Scientist: The target is enoyl-CoA delta isomerase 3 from Arabidopsis thaliana.

Target sequence: MCTLEKRGDLFLLTLTGEDEHRFHPDTIASVLSLLEQAKSQSTKGSVLITTGHGKFFSNGFDLAWAQSAGHGAIKRMHQMVKSFKPVLAALLDLPMPTIAALNGHAAASGLMFALSHDYVFMRKDRGVLYMSEVDIGLPVPDYFSALVVAKVGSGIARRELLLSGKKLKGEEAVALGIVDSAAHDSAEGVVEATVSLGESLAAKKWNGEVYATIRKSLYPELCRMVDLTANNLATHNL

Starting binder: MDEEIEELLDRLENAEGEEAEKILEELIDLLKERIKNDGNGSSDYFIMLVMTYMMLQKQRAKKA

Computed backbone of the complex, before any changes:
């Protein structure tokens, strides 16, 4: 489950409920609904901050739910891959700066969710980033690869994320250019730092539609892969 | 998603034993055809293909 709270110009989206914050279809639909709510309530100076609770930011798709379907597992996995794509599109299209505060581990689609934010802050003391698909023998969705190419500039960093199975700690993730900061020794500290950044961005009072237009122009291939087009700009605020 | 693939996935969900194996084999053939026609561009079909092979291998191992 997840919640959306408004604190002045800041929207705080929190992944809640079970410990791993798995993207079951119900959770995916809830996140998408809350992102649409933040969009509909946005004003100049709006900012989104996303965080989790406990040990995980998010451990990815609900693989146990898929596996519990026996022969239905392929259908359930496809459903999650398909339904998660609009969540990434919604973040790219959101008419405000977006900041992820990683309280803990971020894996697979949980890491993709984090990387689709404009800024990513991690804890120094806990939490790793990882993609295990290479270890389990499954390819990644094409829009996952497109997101990594868009957001992670070095080939070495892309290899460490997708082609190694390595679990990256915060300082290593900063050194590789994957996240912006890993300077805090607690979940509360990282959230406070993202709130401070959010307040400074909110003070700018930027036109959110212009912000979103510029963001999308940085990532044309990613936008294509998540089915995001220029027509979406014309209809969202009218 | 392709209606033929969706129908096979629905049938597979409720199938057991030899029927499930036959559906998995049919799904492999259909996915290979879709990947060939799409020029290997669709990762969705390739992910399904890999999962289908994994499930078929499991199904065949039960019979051994």
């Amino acid at each position: 489950m997840c919640t959306l709270e408004k604190r002045g110009d800041l929207f705080l989206l929190t992944l809640t409920g079970e410990d791993e914050h798995r993207f079951h279809p119900d959770t995916i639909a809830s996140v998408l609904s809350l992102l649409e709510q933040a969009k509909s309530q946005s004003t100049k100076g709006s900012v989104l901050i996303t965080t989790g609770h406990g040990k995980f930011f998010s451990n990815g798709f609900d693989l146990a739910w898929a596996q519990s379907a026996g022969h239905g597992a392929i259908k359930r996995m496809h459903q999650m891959v398909k339904s998660f794509k609009p969540v990434l599109a919604a973040l790219l299209d959101l008419p405000m700066p977006t900041i992820a505060a990683l309280n803990g581990h971020a894996a697979a689609s949980g890491l993709m969710f984090a990387l689709s934010h404009d800024y990513v802050f991690m804890r120094k003391d806990r939490g790793v980033l990882y993609m295990s698909e290479v270890d389990i023998g499954l390819p990644v969705p094409d829009y996952f690869s497109a997101l990594v190419v868009a957001k992670v500039g070095s080939g070495i960093a892309r290899r460490e994320l997708l082609l190694s199975g390595k679990k990256l700690k915060g300082e290593e993730a900063v050194a590789l250019g994957i996240v912006d900061s890993a300077a805090h020794d607690s979940a509360e500290g990282v959230v406070e730092a993202t709130v401070s950044l959010g307040e400074s961005l909110a003070a700018k009072k930027w036109n959110g539609e212009v912000y979103a237009t510029i963001r999308k122009s940085l990532y044309p291939e990613l936008c294509r892969m998540v089915d995001l087009t220029a027509n979406n700009l014309a209809t969202h605020n009218l | 998603m392709d209606e033929e693939i969706e129908e096979l996935l629905d049938r597979l969900e409720n199938a057991e034993g030899e029927e499930a194996e036959k559906i998995l084999e049919e799904l492999i053939d259909l996915l290979k055809e879709r990947i060939k026609n799409d020029g290997n561009g669709s990762s969705d079909y390739f992910i399904m293909l890999v999962m289908t092979y994994m499930m078929l291998q499991k199904q065949r191992a039960k019979k051994a």

Every binding effect and structure we discuss is a computational prediction, not a measurement.

The first trial swaps binder L to D at position 9 and L to S at position 12. L9 rests against target I74 and K75, and L12 against target H71. What happens?

Colleague: Predicted binding is far weaker, and the binder cannot be placed reliably. Losing hydrophobic leucines probably costs packing or unsettles the first helix. The starting binder remains the parent sequence.

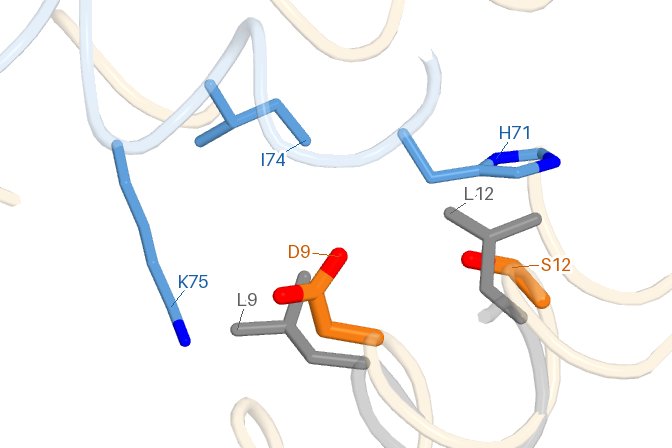
Binder L to D at position 9 and L to S at position 12, old side chains gray and new orange, with target H71, I74 and K75 in blue. Throughout, dashed lines are the polar contacts of just the one model drawn; the description keeps to bonds found in a majority of the models.

Scientist: Next come M to T at position 1 and D to H at position 10. M1 touches target H78, and D10 forms a salt bridge with target K75.

Colleague: The pair is predicted to diminish binding and is dropped. T1 only grazes target K82, and H10 target K75. A mostly neutral histidine is probably a poor substitute for an acid beside lysine, though neither swap is tested alone.

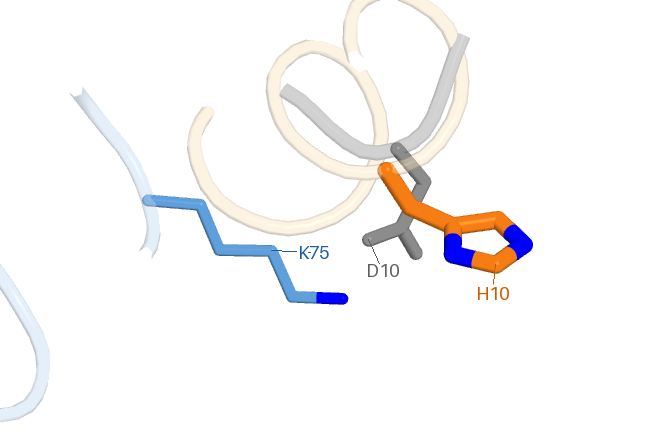
Binder D to H at position 10, with target K75.

Scientist: What about M to Y at position 51, in the third helix, where methionine meets target I74 and M77?

Colleague: That is expected to reduce affinity sharply, so M51 stays. Tyrosine contacts target I74 and L138, while binder D44 and M48 lose target H78. The rigid ring may be too bulky for the helix to sit as before.

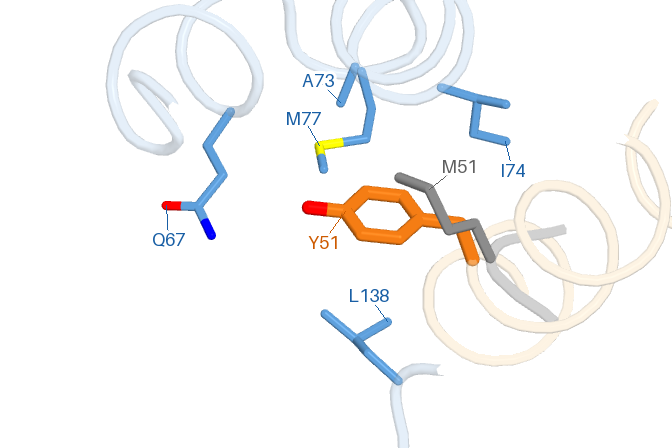
Binder M to Y at position 51, with target I74, M77 and L138.

Scientist: And A to S at position 15 with K to A at position 62? A15, in a loop, hydrogen-bonds through its backbone to target H71; K62 has no lasting target contact.

Colleague: Predicted binding is slightly stronger, making this the parent sequence. S15 keeps the backbone bond, and binder M54 gains contact with target G137. The contacts at the swapped positions don't explain the gain.

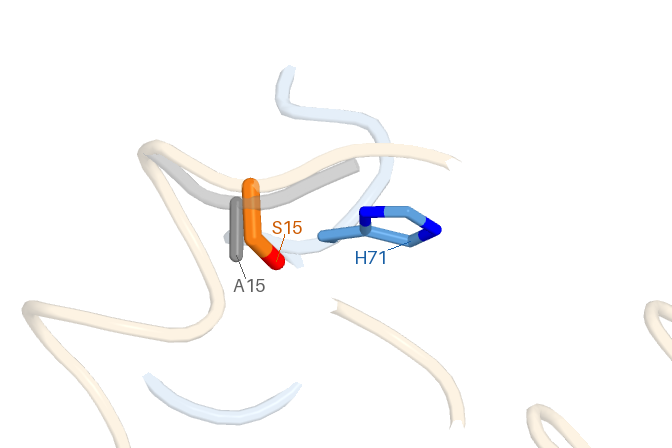
Binder A to S at position 15, with target H71.

Scientist: Then E to T at position 13, in the first helix. E13 touches target G72 and forms a salt bridge with target K75.

Colleague: Predicted binding is about the same, and the parent sequence stands. T13 keeps the G72 contact without the bridge, which may be dispensable because binder D10 also pairs with that lysine.

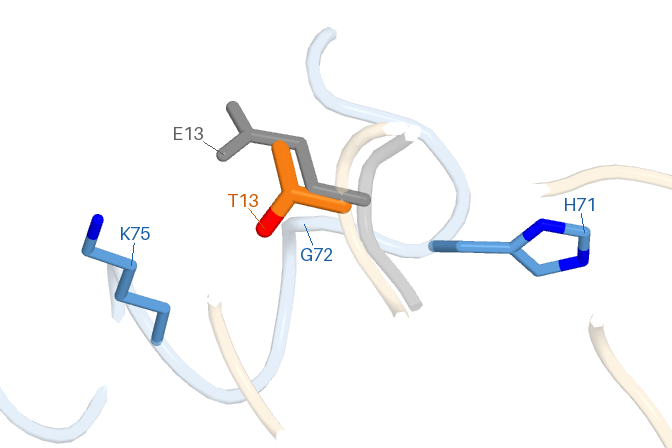
Binder E to T at position 13, with target G72 and K75.

Scientist: How does M to L at position 54 fare? This third-helix methionine lies against target G137 and L138.

Colleague: It is predicted to bind worse and is not kept. Leucine only brushes those residues, so its shorter, branched side chain probably lacks the reach for this target loop.

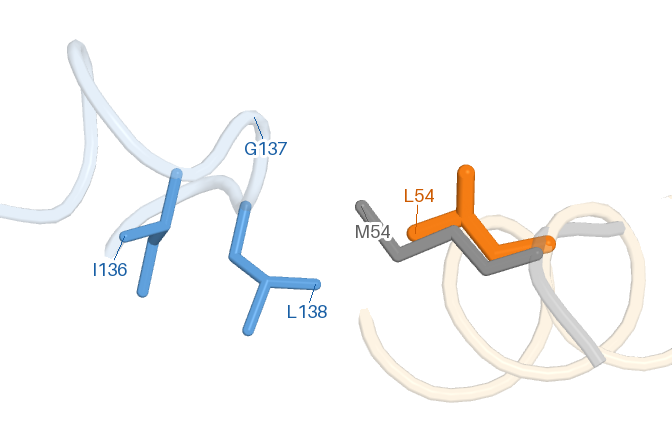
Binder M to L at position 54, with target I136, G137 and L138.

Scientist: Now S to H at position 43 and M to T at position 55, both in the third helix. S43 hydrogen-bonds to target D142, and M55 leans on target H71 and I74.

Colleague: Expected affinity hardly moves, so neither is kept. H43 bonds to the backbone of target V140 and D142, while T55 scarcely reaches methionine's former partners. A gain and a loss may cancel.

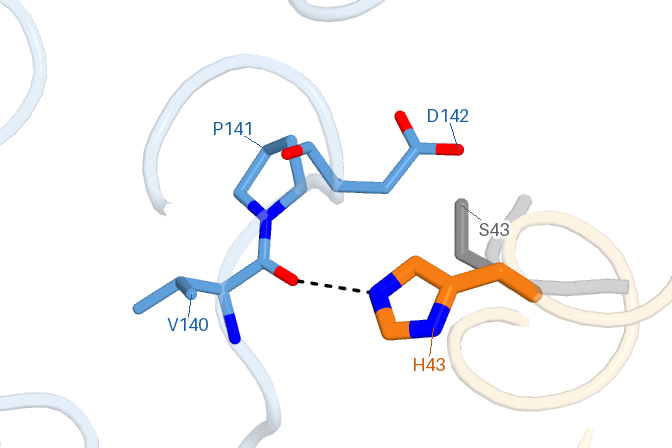
Binder S to H at position 43, with target V140, P141 and D142.

Scientist: What of D to E at position 44, where aspartate just skims target H78 and V81?

Colleague: It is predicted to bind about equally well, and D44 stays. The longer glutamate hydrogen-bonds to target H78, but binder F46 and M54 lose contacts along target G137 to P139, possibly offsetting that bond.

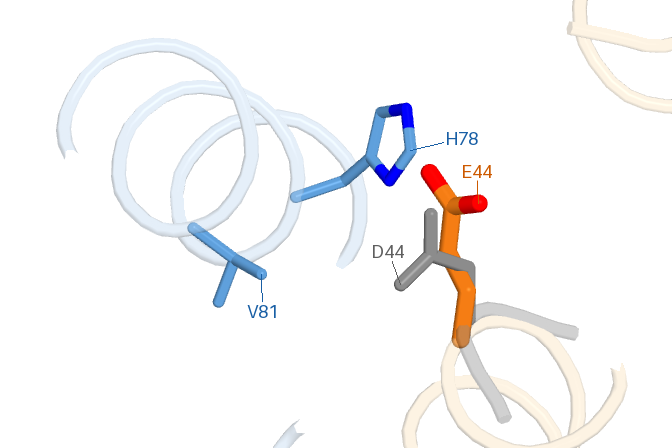
Binder D to E at position 44, with target H78 and V81.

Scientist: The next trial pairs L to S at position 12 with T to W at position 52. L12 contacts target H71, and T52 lightly touches target I74.

Colleague: These swaps are predicted to diminish binding greatly and are discarded. No dependable bound arrangement emerges. Both trials containing S12 end this way, which suggests the leucine matters, although the bulky tryptophan could also contribute.

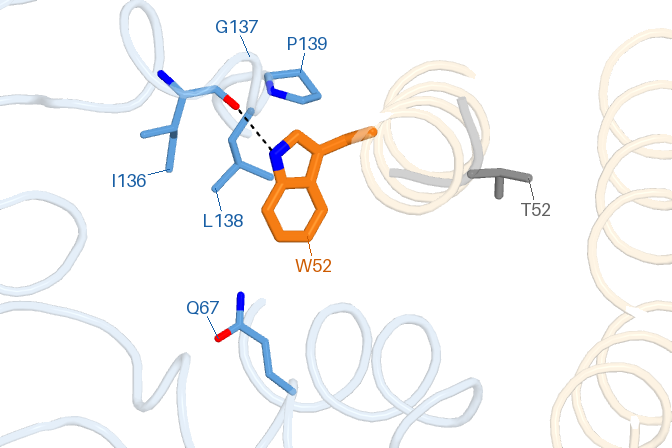
Binder T to W at position 52, with target Q67 and I136 to P139.

Scientist: Suppose we take M to R at both positions 54 and 55. M54 sits against target G137 and L138, and M55 against target H71 and I74.

Colleague: Predicted binding is essentially unchanged, so both methionines remain. R54 hydrogen-bonds to the backbone of target I136. R55 bonds to target H71 and the backbone of target G70, but binder S15 loses its bond to H71. The new bonds may merely replace what is lost.

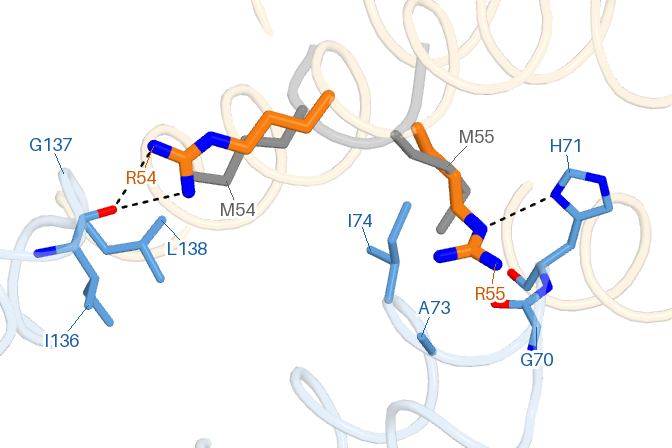
Binder M to R at positions 54 and 55, with target G70, H71, I74 and I136.

Scientist: And S to R at position 43 with M to F at position 51? S43 bonds to target D142, while M51 nestles against target I74 and M77.

Colleague: This design is predicted to bind far worse and is set aside. R43 hydrogen-bonds to target S145, F51 meets target M77 and L138, and binder M54 loses its loop contacts. Given the tyrosine result, an aromatic ring at 51 is the likelier cause.

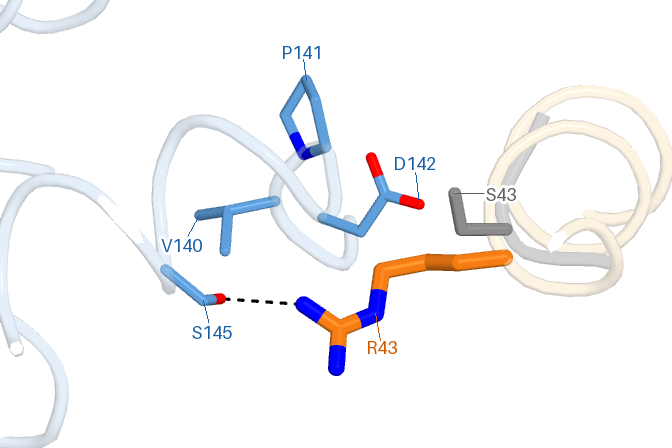
Binder S to R at position 43, with target P141, D142 and S145.

Scientist: Next are M to L at position 51 and Q to D at position 59. M51 contacts target I74 and M77, and Q59 hydrogen-bonds to target H71.

Colleague: Together they are expected to enhance affinity, and both enter the parent sequence. L51 fits against target M77 and L138, while D59 keeps the H71 bond and also rests against that residue. Leucine may suit this hydrophobic patch without a ring's bulk, and a carboxylate may partner histidine well, but the credit cannot be divided.

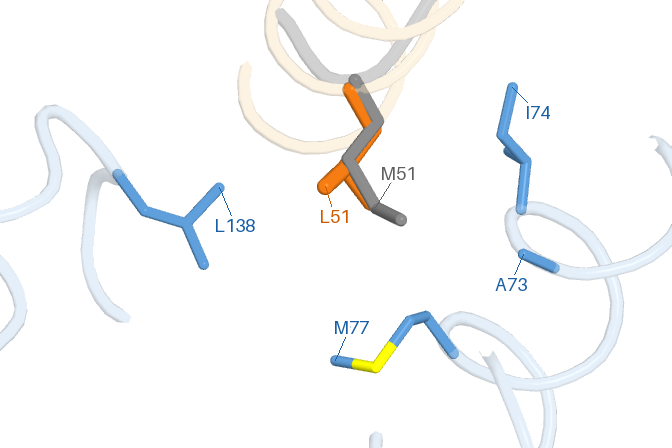
Binder M to L at position 51, with target I74, M77 and L138.

Scientist: What does S to Y at position 43 do? Serine now touches target P141 and hydrogen-bonds with target D142.

Colleague: It leaves predicted binding much as it was, so serine stays. Tyrosine lies along target V140 to D142 and trades the D142 bonds for one to the V140 backbone, apparently an even exchange.

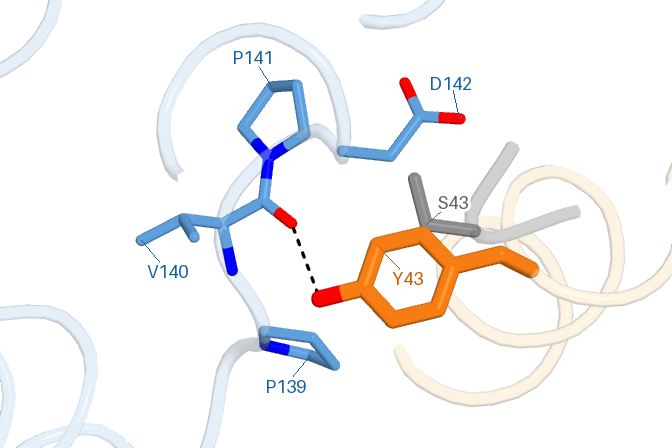
Binder S to Y at position 43, with target V140, P141 and D142.

Scientist: How about M to H at position 1, where the binder's tip meets target H78?

Colleague: No real change in affinity is expected, and the swap is not adopted. H1 makes no persistent target contact. Methionine therefore seems dispensable, which points to D10 as the costlier loss in the second trial.

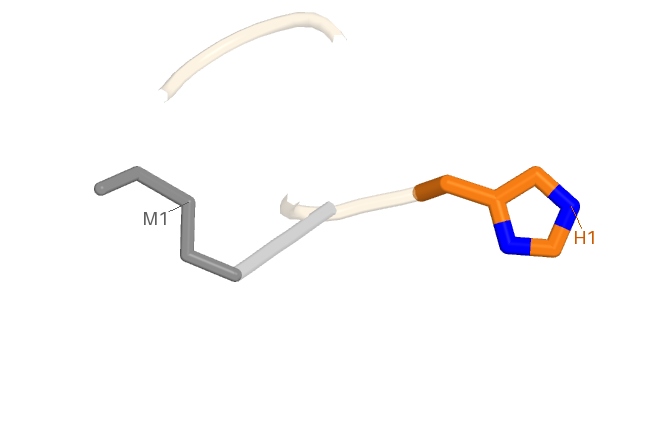
Binder M to H at position 1, with no target residue near enough to draw.

Scientist: Now V to T at position 50 with M to R at position 54. V50 contacts target P139, and in this parent M54 only grazes target I136 and G137.

Colleague: Predicted binding stays about level, and the parent sequence holds. T50 touches target L138, and R54 bonds to the backbone of target I136 and G137. A polar hydroxyl beside hydrophobic residues may offset those bonds.

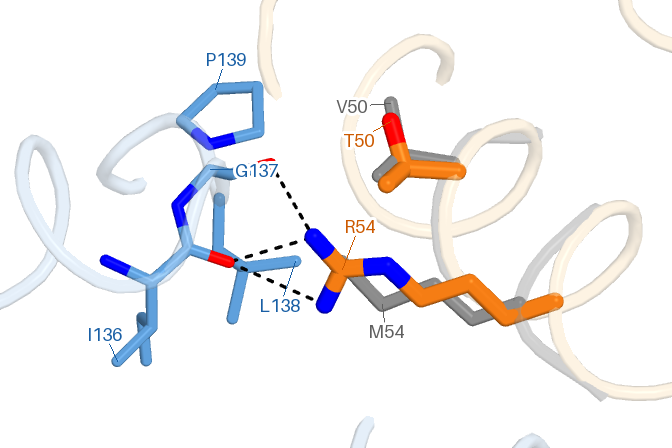
Binder V to T at position 50 and M to R at position 54, with target I136 to P139.

Scientist: And M to R at position 54 alone, starting from the same faint contacts with target I136 and G137?

Colleague: That is predicted to boost binding and joins the parent sequence. R54 bonds to the backbone of target I136; elsewhere, binder E6 gains a hydrogen bond to target H78 and a salt bridge with target K82. Arginine probably offers the reach that leucine lacks, plus donors for a backbone carbonyl. By comparison, T50 appears to cancel this benefit, and R55 may have done so on the earlier parent.

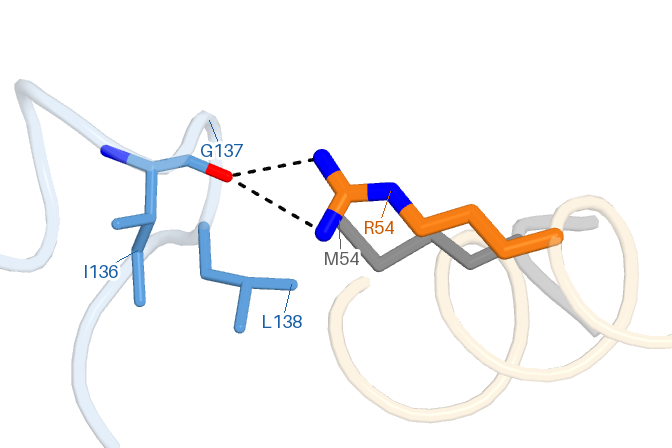
Binder M to R at position 54, with target I136, G137 and L138.

Scientist: Then K to R at position 36, in the second helix, and N to E at position 40, in the following loop. Neither original residue has a stable target contact.

Colleague: Expected affinity is similar, so neither is carried forward. R36 still makes no lasting contact, and E40 sits near the like-charged target E221. These positions are probably too peripheral to matter much.

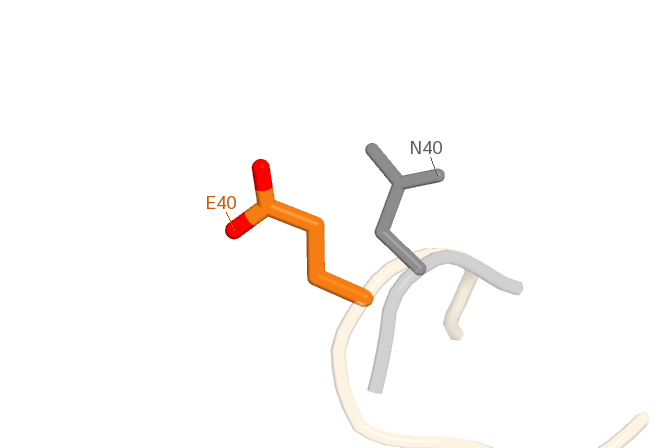
Binder N to E at position 40, with no target residue near enough to draw.

Scientist: What about D to W at both positions 10 and 44? D10 forms its salt bridge with target K75. D44 bonds to the backbone of target D142, close to that residue's negative charge.

Colleague: Predicted binding is weaker, and both aspartates stay. W44 settles against target M77, H78 and V81, but W10 hardly reaches target K75, and binder E6 loses its bonds to target H78 and K82. The lost salt bridges plausibly outweigh the added packing.

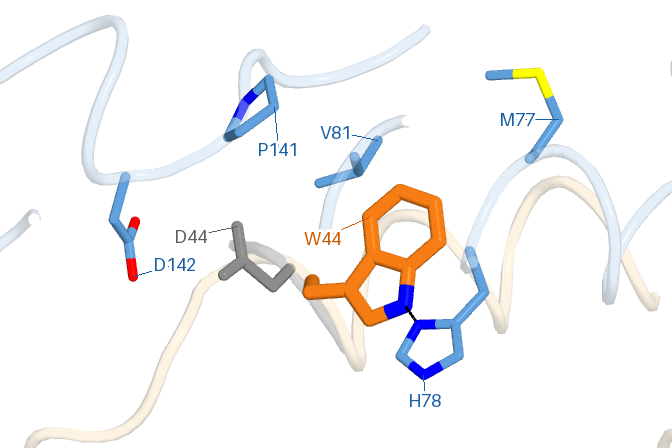
Binder D to W at position 44, with target M77, H78, V81 and D142.

Scientist: Which design is best overall?

Colleague: The one carrying A to S at position 15, M to L at 51, M to R at 54, Q to D at 59 and K to A at 62. It is predicted to bind far better than the start, with a confidently modelled interface.

Final binder: MDEEIEELLDRLENSEGEEAEKILEELIDLLKERIKNDGNGSSDYFIMLVLTYRMLQKDRAAKA

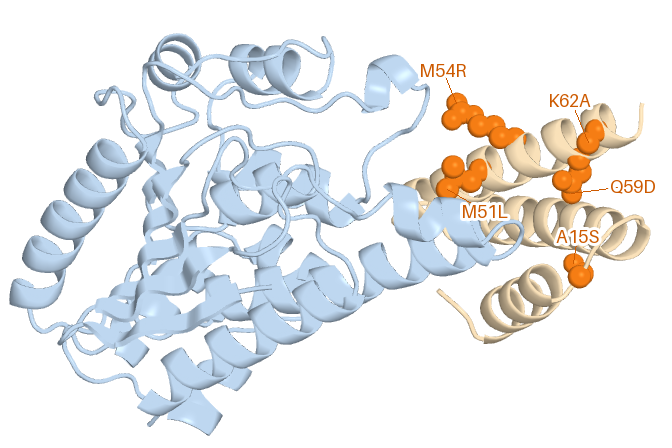
The final complex, target pale blue and binder pale orange, with side chains that differ from the start as orange spheres.

Scientist: So what does this target want from a binder?

Colleague: The predictions favor aliphatic packing bordered by polar contacts. On the binder's first helix, that means leucines at 9 and 12 against target H71, I74 and K75, and an acid at 10 for target K75. On the third helix, they favor valine at 50 and leucine at 51 against the patch formed by target I74, M77 and L138. A long hydrogen-bond donor, arginine, suits position 54 opposite the backbone of target I136. Aspartate at 59, facing target H71, is favored together with L51.

Binder positions 1, 13, 43 and 44 tolerate some change, though new contacts there bring no predicted gain. The predictions argue against aromatic rings at 51, leucine at 54 and threonine at 50. From paired swaps only, they also discourage polar residues at 9 and 12 and giving up the charge at 10.